The target is limonene-1,2-epoxide hydrolase, an enzyme from Actinomycetes. Its binding site in these designs is a hydrophobic, largely aromatic patch formed by helices, strands and loops, with charged residues alongside.

Target sequence: MSAEEVVRAEIAAWGRNDVDEVMSHFADDATFFIGPEYPELAGRDAIQQIMKAFFARGKCVDLEIRHLAVTGNVVLMERFDHWIVEGKQKSWPVMGAYEVRDGKITAWREYFFTPPED

Starting antibody Fv: VH: EVQLVESGAEVKKPGSSVKVSCKASGDTFKRSAFSWVRQAPGQGLEWMGGIDLYYGTTNYAQKFQGRVTITADESTSTAYMELSSLRSEDTAVYYCARDQLFGMGPILVVTGIDVWGQGTTVTVSS VL: QSALTQPASVSGSLGQSVTISCTGSSSAIGDYGFISWYQQHPGKAPNLMIYDGVRRSGVSNRFSGSKSGNTASLTISGLQAEDEADYYCSSTSSSGIYVFGGGTKLTVL

Backbone model:
């Protein structure tokens, strides 16, 4: 599968709220970065625990792909994420970068700001 | 850098109430969650409850349900814990604490407690 | 009182390794709980060391956390005098509902 196909499949899996399907696209040595205020997570096990926590906290409606570009084994994405948390829909823009090797995501980096409430 | 400063020590009589304040310094109060943890002399840590200001939710440990009220005032960046119907076994140090959050935009999950206040000693004696 | 069980005390000599266990029921250390470890020196507030197996920034790599089944473990290698303290495990839900273990006093000989 191309880097784009791998990342699109992983992004789509979030809307099914299936942690095992989401995690199936990650390499064993993958990393997950959400910004400088959080430590980068390294390894499938730490990433899986956080993914379980997200799906326990809310339901993903869709990770809406707005634009996507590919450079070699890197996928760059403008995304709009839609969640239901505490019975309310919350949506926000995200920029992401994904490195792919051997059909698996080896690095996932997220860049965003938090929209104001209401 | 977030710092939590609690109100001063208190001496209370059985049957009364205590309200401990926790002033947060820093710029993240309304996307924050706070816990209250107590520690009786020579004893372990005991979670009492917490408030999540971003989602607007409050949770209490079953042991304290009905006696504890946790609130916050965003205009003063201050969290509060009130414990009623005090008994001698409520003598303890009461910590306010900020929950560590790991977030993917507005979806925030709690992973532990990363900032602790200095503790407020409450002594319940006749 | 606690759904998480820790030994009351452990000891080790300078330079050795010790492991502190934290055992819970399946409901206390389930798929939804984060396991974290706190160090508390006398007269001080607790300090977060490990969460979800990740060391907090500034924590020595001598500290490591792991989980297997219903048991979490904190391992401290290369024991130093300043490691003498009380250690607490906790389990927290993603929404911030906590359970603490009873604590373990570590003595460095």
């Amino acid at each position: 599968m191309s880097a784009e196909e791998v990342v699109r499949a992983e992004i789509a899996a979030w809307g099914r709220n299936d942690v095992d399907e989401v995690m199936s696209h990650f390499a064993d040595d993958a990393t997950f970065f959400i910004g400088p205020e959080y430590p980068e997570l390294a390894g499938r096990d730490a990433i899986q625990q956080i993914m379980k926590a997200f799906f326990a906290r809310g339901k993903c409606v869709d990770l809406e792909i707005r634009h996507l570009a590919v450079t070699g084994n890197v996928v760059l994405m403008e995304r709009f994420d839609h969640w239901i948390v505490e019975g309310k829909q919350k949506s926000w823009p995200v920029m992401g970068a994904y490195e792919v090797r051997d059909g698996k995501i080896t690095a996932w980096r997220e860049y965003f700001f938090t929209p104001p409430e209401d | 850098e977030v710092q939590l400063v609690e109100s001063g020590a208190e001496v209370k009589k059985p049957g009364s109430s205590v309200k401990v304040s926790c002033k947060a310094s820093g710029d993240t109060f309304k996307r924050s969650a706070f816990s209250w943890v107590r520690q009786a002399p020579g004893q372990g840590l005991e979670w009492m409850g917490g408030i999540d200001l971003y989602y607007g939710t409050t949770n209490y440990a079953q042991k304290f349900q009905g006696r504890v009220t946790i609130t916050a005032d965003e205009s003063t960046s201050t969290a509060y814990m009130e414990l009623s119907s005090l008994r001698s076994e409520d003598t303890a140090v009461y910590y306010c604490a900020r929950d560590q959050l790991f977030g993917m935009g507005p979806i925030l999950v709690v992973t532990g407690i990363d900032v602790w206040g200095q503790g407020t000693t409450v002594t319940v004696s006749s | 009182q606690s759904a998480l069980t820790q030994p009351a005390s452990v000891s080790g000599s300078l330079g050795q390794s010790v492991t502190i266990s934290c055992t819970g029921s399946s409901s206390a250390i389930g798929d939804y709980g984060f396991i974290s470890w706190y160090q508390q020196h006398p007269g001080k507030a607790p300090n977060l060391m490990i969460y979800d197996g990740v060391r907090r920034s500034g924590v020595s790599n001598r500290f490591s956390g792991s989980k297997s089944g219903n048991t979490a473990s904190l391992t401290i290698s290369g024991l130093q005098a300043e490691d003498e303290a009380d250690y607490y495990c906790s389990s927290t839900s993603s929404s911030g509902i906590y359970v603490f273990g009873g604590g373990t006093k570590l003595t460095v000989l």

Nothing here is measured: every structure and outcome is a computed prediction. Numbering runs sequentially along each chain rather than by an antibody scheme. Binder residues carry VH or VL, and all others belong to the target.

At the start, CDR-H3 lays VH Phe102, VH Met104, VH Ile107 and VH Val109 around Phe54, while VH Asp52 forms a salt bridge with Arg57. Each design is built on and compared with the baseline, meaning the best design so far.

Is any binding benefit predicted from VL S94R?

None; it is a liability. VL Ser94 in CDR-L3 rests against Ala53 and Arg57, whereas the arginine finds no steady partner. Backbone hydrogen bonds from VL Gly33 to Qln49-side residue Gln49 and from VH Leu108 to Arg57 also disappear. A long, positive side chain probably fits poorly beside the positive Arg57.

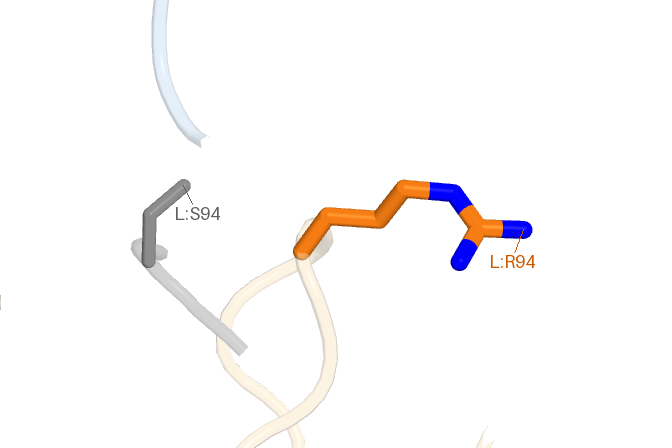
VL S94R is shown with the old binder laid onto the new pose, the old side chain gray and the new orange; target residues, blue in close-ups, are too distant to appear. Throughout, dashed lines are the polar contacts of just the one model drawn; the text counts only contacts that most of the models share.

Hypothetically, would VH R31Q with VL V54S make binding worse or better?

Neither, by prediction, so the baseline stays. VH Arg31 contacts Thr114 and VL Val54 contacts Pro39, and neither replacement keeps a steady hold on the target. These two loop contacts seem to contribute little.

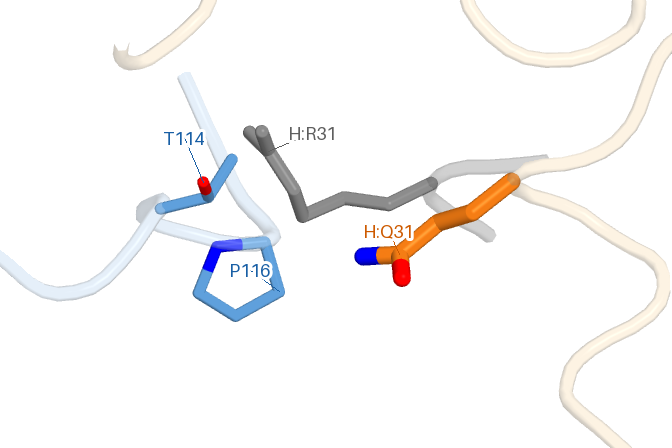
VH R31Q is shown with target Thr114 and Pro116.

Do VH Y54N and VH F102K leave predicted binding intact?

No, they impair it severely. VH Phe102 nestles among Ile34, Tyr38, Leu41, Ile50 and Phe54, of which lysine keeps only Tyr38. VH Tyr54 merely grazes Lys90 and Glu117, and asparagine makes no lasting contact. Putting a charge into a hydrophobic cluster is the likelier cause, though the mutations are not tested separately.

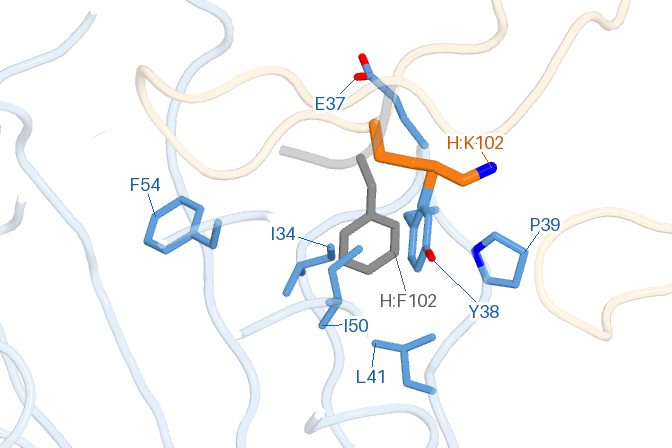
VH F102K is shown with target Ile34, Tyr38, Leu41, Ile50 and Phe54.

Does VH G105S bring any computed binding benefit?

No benefit and no harm, and it is not kept. VH Gly105 in CDR-H3 only brushes Trp92 and Phe112, while serine sits against both. The closer contact may be offset by the loss of glycine's backbone freedom.

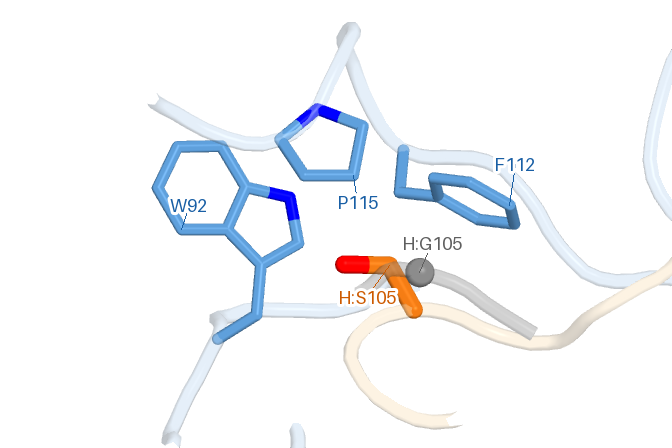
VH G105S is shown with target Trp92, Phe112 and Pro115.

Would VH T111V with VL G33N be expected to weaken or strengthen binding?

Neither, and the baseline is unchanged. Valine skims Ile50 just as the similarly sized VH Thr111 does. VL Gly33 makes a backbone hydrogen bond to Gln49, which dwindles to a light touch with asparagine. Elsewhere VH Met104 gains Trp83 and VH Ile107 loses Phe54, so the shifts may roughly cancel.

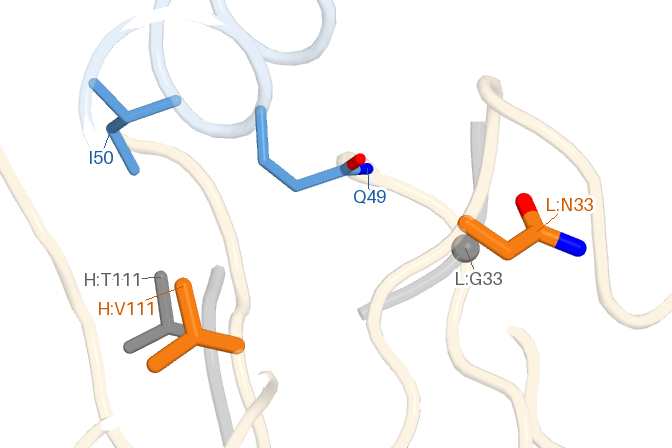
VL G33N and VH T111V are shown with target Gln49 and Ile50.

Does modelled binding stay intact with VH T111F?

No, it falls sharply. Phenylalanine presses on Ile50, which VH Thr111 hardly reaches, but VH Leu108 loses its hydrogen bond to Arg57 and VH Val109 also parts from that residue. Since valine is tolerated here, the bulky ring probably pushes CDR-H3 out of place.

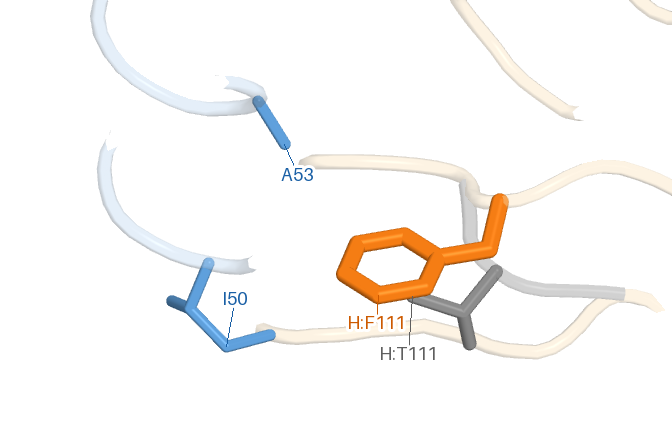
VH T111F is shown with target Ile50 and Ala53.

Is there any binding benefit from VL Y32R with VL V54I?

Yes, a predicted benefit, and both mutations enter the baseline. VL Tyr32 lies against Ala56, while arginine has no steady target contact. VL Val54 touches Pro39, while isoleucine only grazes Leu41, and VL Tyr51 loses Pro39 too. These contacts do not explain the gain, and neither mutation can be credited alone.

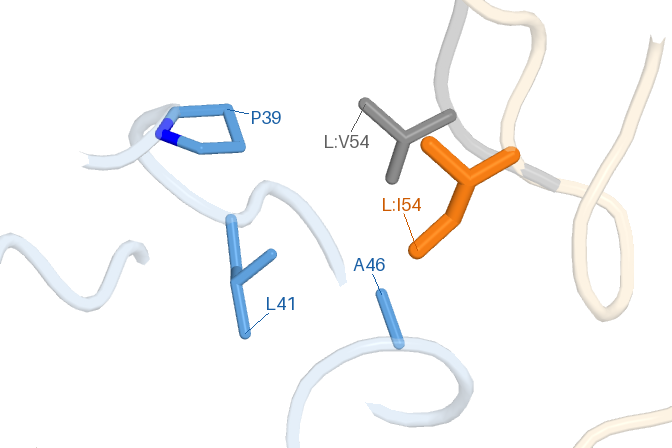
VL V54I is shown with target Pro39, Leu41 and Ala46.

Hypothetically, would VH P106G make this a worse binder or a better one?

Better, by prediction, and it joins the baseline. VH Pro106 leans on Trp83, Lys90 and Trp92, whereas glycine only skims Val85, Lys90 and Trp92. However, VH Phe102 now reaches Phe32 and VH Met104 reaches Phe112. Removing proline's rigid ring may let CDR-H3 seat its large hydrophobic side chains more fully.

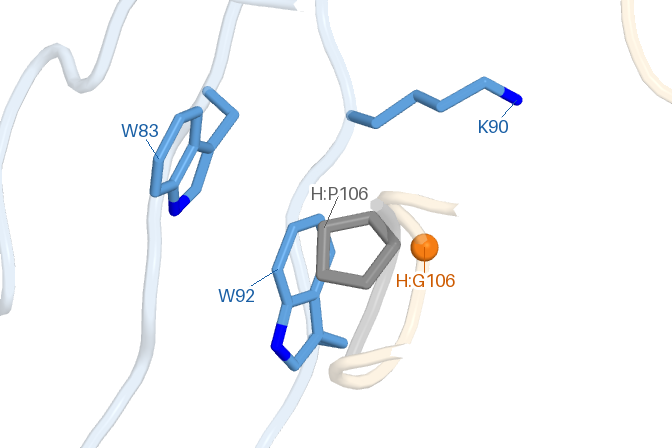
VH P106G is shown with target Trp83, Lys90 and Trp92.

Do VH D52W and VL D52Q preserve predicted binding?

No, they impair it. Tryptophan replaces the salt bridge between VH Asp52 and Arg57 with a glancing contact, and VH Leu108 loses its hydrogen bond to the same arginine. At VL position 52, glutamine meets Gln49 much as aspartate does. The lost charge pair is the more plausible cause, although it is not isolated.

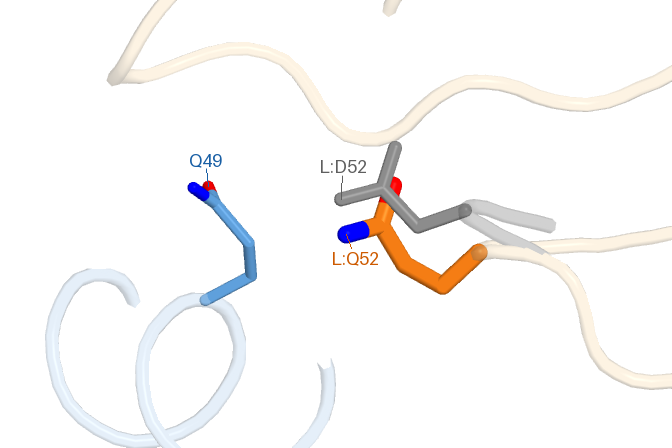
VL D52Q is shown with target Gln49.

Does binding gain anything from VH I107V with VL G53N?

Yes, a gain is predicted, and this design becomes the baseline. Valine keeps the contacts of VH Ile107 with Phe54, Arg57, Trp83 and Trp92, giving up Val85. VL position 53 has no steady target contact before or after. Meanwhile VH Arg31 and VH Tyr54 reach Thr114, and the tyrosine hydrogen-bonds to the backbone of Pro115. The smaller valine may let the binder settle toward that loop, but the VL mutation could also contribute.

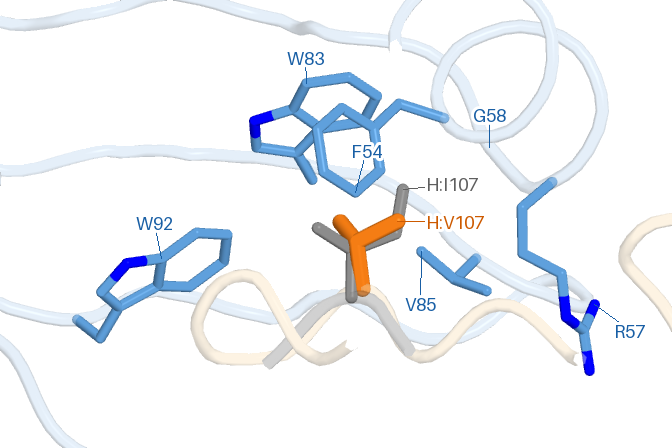
VH I107V is shown with target Phe54, Arg57, Trp83, Val85 and Trp92.

On this baseline, would VH G105S make binding worse or better?

Far worse, as modelled. VH Gly105 now makes a backbone hydrogen bond to Thr114. Serine instead bonds to Asp81 and rests on Trp92, while VH Tyr54 loses Thr114, Pro115 and Glu117. The same mutation is harmless in the starting design, probably because those hydrogen bonds to Thr114 and Pro115 are not yet there to lose.

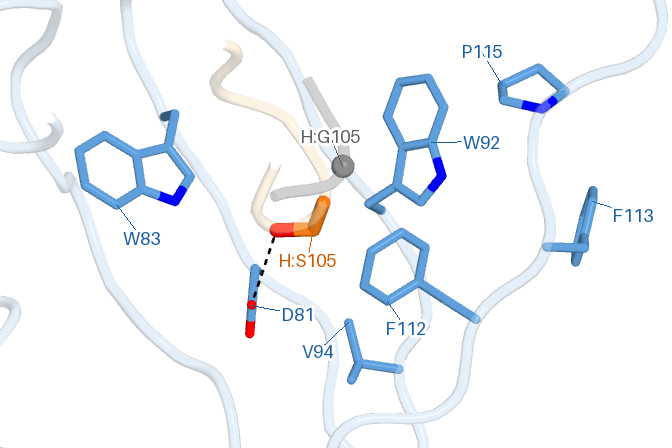
VH G105S is shown with target Asp81, Trp92, Phe112 and Pro115.

Does VH V107T leave computed binding intact?

No, it weakens it greatly. Threonine retains the contacts of VH Val107 with Phe54 and Trp83 but drops Arg57 and Trp92, and VH Tyr54 again loses Thr114, Pro115 and Glu117. Threonine is nearly valine's shape, and isoleucine also fits here, so the likely problem is a polar hydroxyl among aromatic rings.

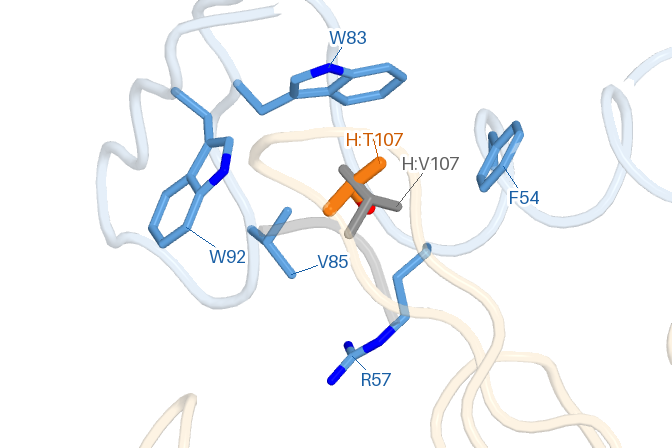
VH V107T is shown with target Phe54, Arg57, Trp83 and Trp92.

Is any binding benefit expected from VH Y54R with VH T57E?

None; the pair is a major liability. VH Tyr54 engages Lys90, Thr114, Pro115 and Glu117, while arginine only brushes Thr114. Glutamate keeps the contact of VH Thr57 with Glu86 and adds a salt bridge to Arg57, but brings its negative charge close to that of Glu86. Repulsion and the lost tyrosine contacts may together outweigh the new bridge.

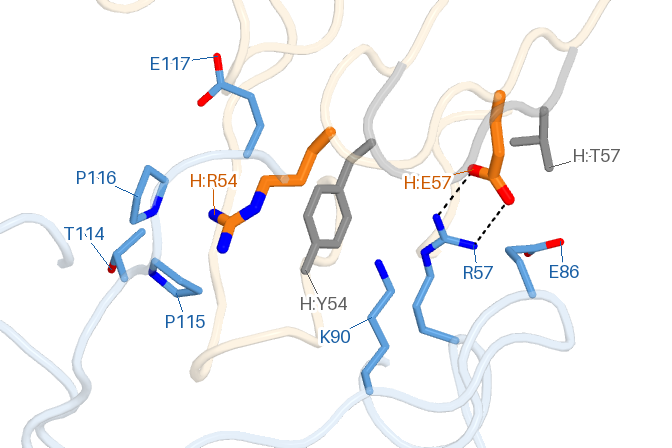
VH Y54R and VH T57E are shown with target Arg57, Glu86, Lys90, Thr114, Pro115 and Glu117.

Hypothetically, would VH T57L with VH V109K hurt binding or help it?

It is predicted to hurt badly. In the baseline, VH Thr57 touches Glu86, and VH Val109 sits against Ala53, Phe54 and Arg57. The new complex cannot be modelled reliably, so its contacts are unknown. Lysine in a hydrophobic spot beside Arg57 is a plausible cause, but only a conjecture.

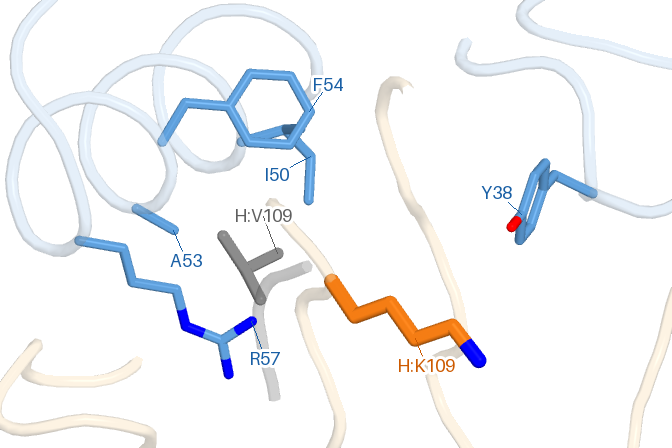
VH V109K is shown with target Ala53, Phe54 and Arg57.

Does predicted binding hold up with VH G106K and VL F34W?

No, it declines. Where VH Gly106 touches the target only lightly, lysine lies along Lys90, Ser91, Trp92 and Pro116 and hydrogen-bonds to the Ser91 backbone. Tryptophan keeps the contacts of VL Phe34 with Gln49 and Ile50. Yet VH Tyr54 loses Lys90, Thr114 and Pro115. The lysine may displace that tyrosine, though the tryptophan could share the blame.

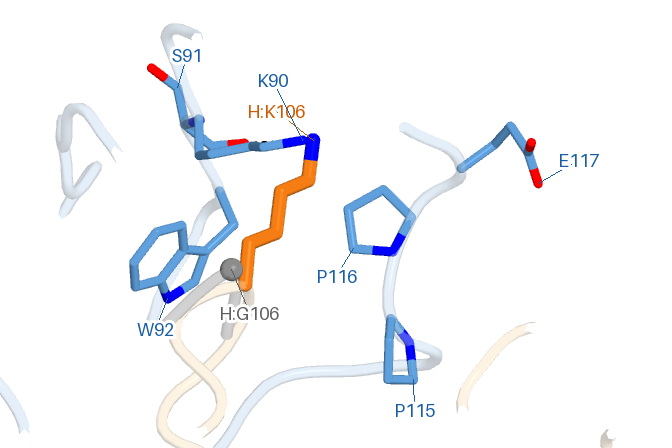
VH G106K is shown with target Lys90, Ser91, Trp92 and Pro116.

Does VH Y55D offer any binding benefit?

None; it is a large predicted liability. VH Tyr55 spans Arg57, Val85, Glu86 and Lys90. Aspartate gives up that packing and places a negative charge near Glu86, and the salt bridge from VH Asp52 to Arg57 breaks. Both the missing ring and the repulsion probably matter.

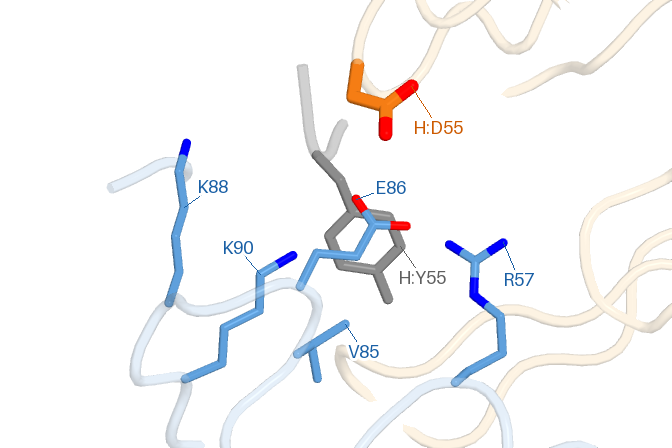
VH Y55D is shown with target Arg57, Val85, Glu86 and Lys90.

Would VH V109I make modelled binding worse or better?

Worse. Isoleucine meets Ala53, Phe54 and Arg57 just as VH Val109 does, but the hydrogen bonds from VH Tyr54 to Pro115 and from VH Gly105 to Thr114 vanish. One extra carbon seems enough to shift the binder away from that loop.

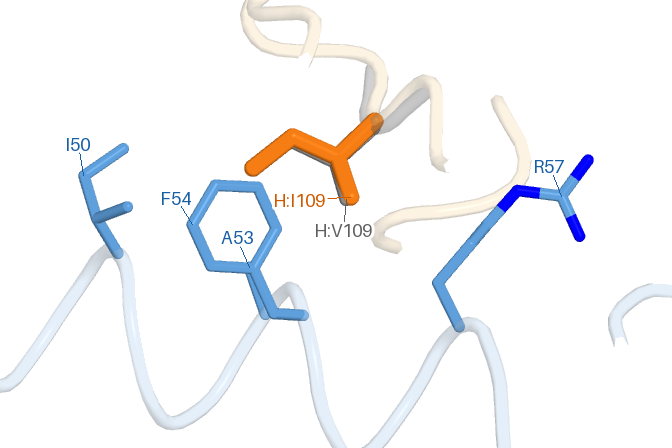
VH V109I is shown with target Ile50, Ala53, Phe54 and Arg57.

The best design overall carries VH P106G, VH I107V, VL Y32R, VL G53N and VL V54I. It is predicted to bind far better than the start, and its interface is modelled with confidence.

Final sequence: VH: EVQLVESGAEVKKPGSSVKVSCKASGDTFKRSAFSWVRQAPGQGLEWMGGIDLYYGTTNYAQKFQGRVTITADESTSTAYMELSSLRSEDTAVYYCARDQLFGMGGVLVVTGIDVWGQGTTVTVSS VL: QSALTQPASVSGSLGQSVTISCTGSSSAIGDRGFISWYQQHPGKAPNLMIYDNIRRSGVSNRFSGSKSGNTASLTISGLQAEDEADYYCSSTSSSGIYVFGGGTKLTVL

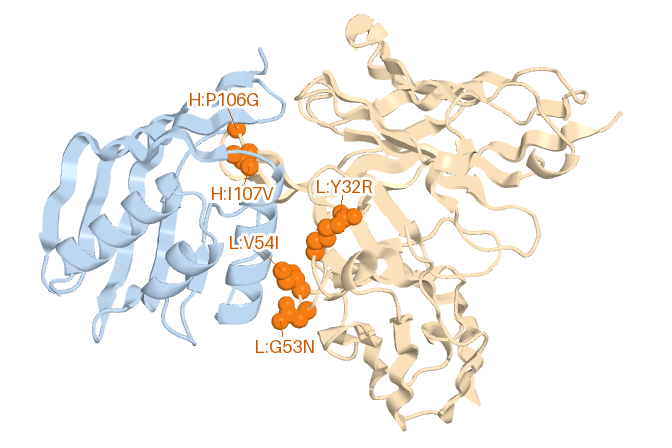
The whole final complex is shown with the target pale blue, the binder pale orange and the side chains that differ from the start as orange spheres.

For this target, the predictions favor a hydrophobic CDR-H3 with closely fitted side chains. An aromatic VH Phe102 sits among Ile34, Tyr38, Leu41, Ile50 and Phe54, and VH Met104 reaches Trp14, Phe54, Trp83 and Phe112. Compact, nonpolar valines suit VH positions 107 and 109, glycines suit VH positions 105 and 106, and VH position 111 does best when small.

Around that core, they favor an acidic VH Asp52 and the VH Leu108 backbone holding Arg57, an aromatic VH Tyr55 across Val85 and Glu86, and hydrogen bonds from VH Tyr54 and VH Gly105 to Pro115 and Thr114, respectively. VL Gly33 and VL Phe34 meet Gln49, and a small VL Ser94 fits beside Arg57.

They disfavor charged or polar groups in the hydrophobic patch, like charges near Arg57 or Glu86, and added bulk in CDR-H3, especially where a new local contact comes at the cost of the hold on Arg57 or on the loop from Thr114 to Glu117.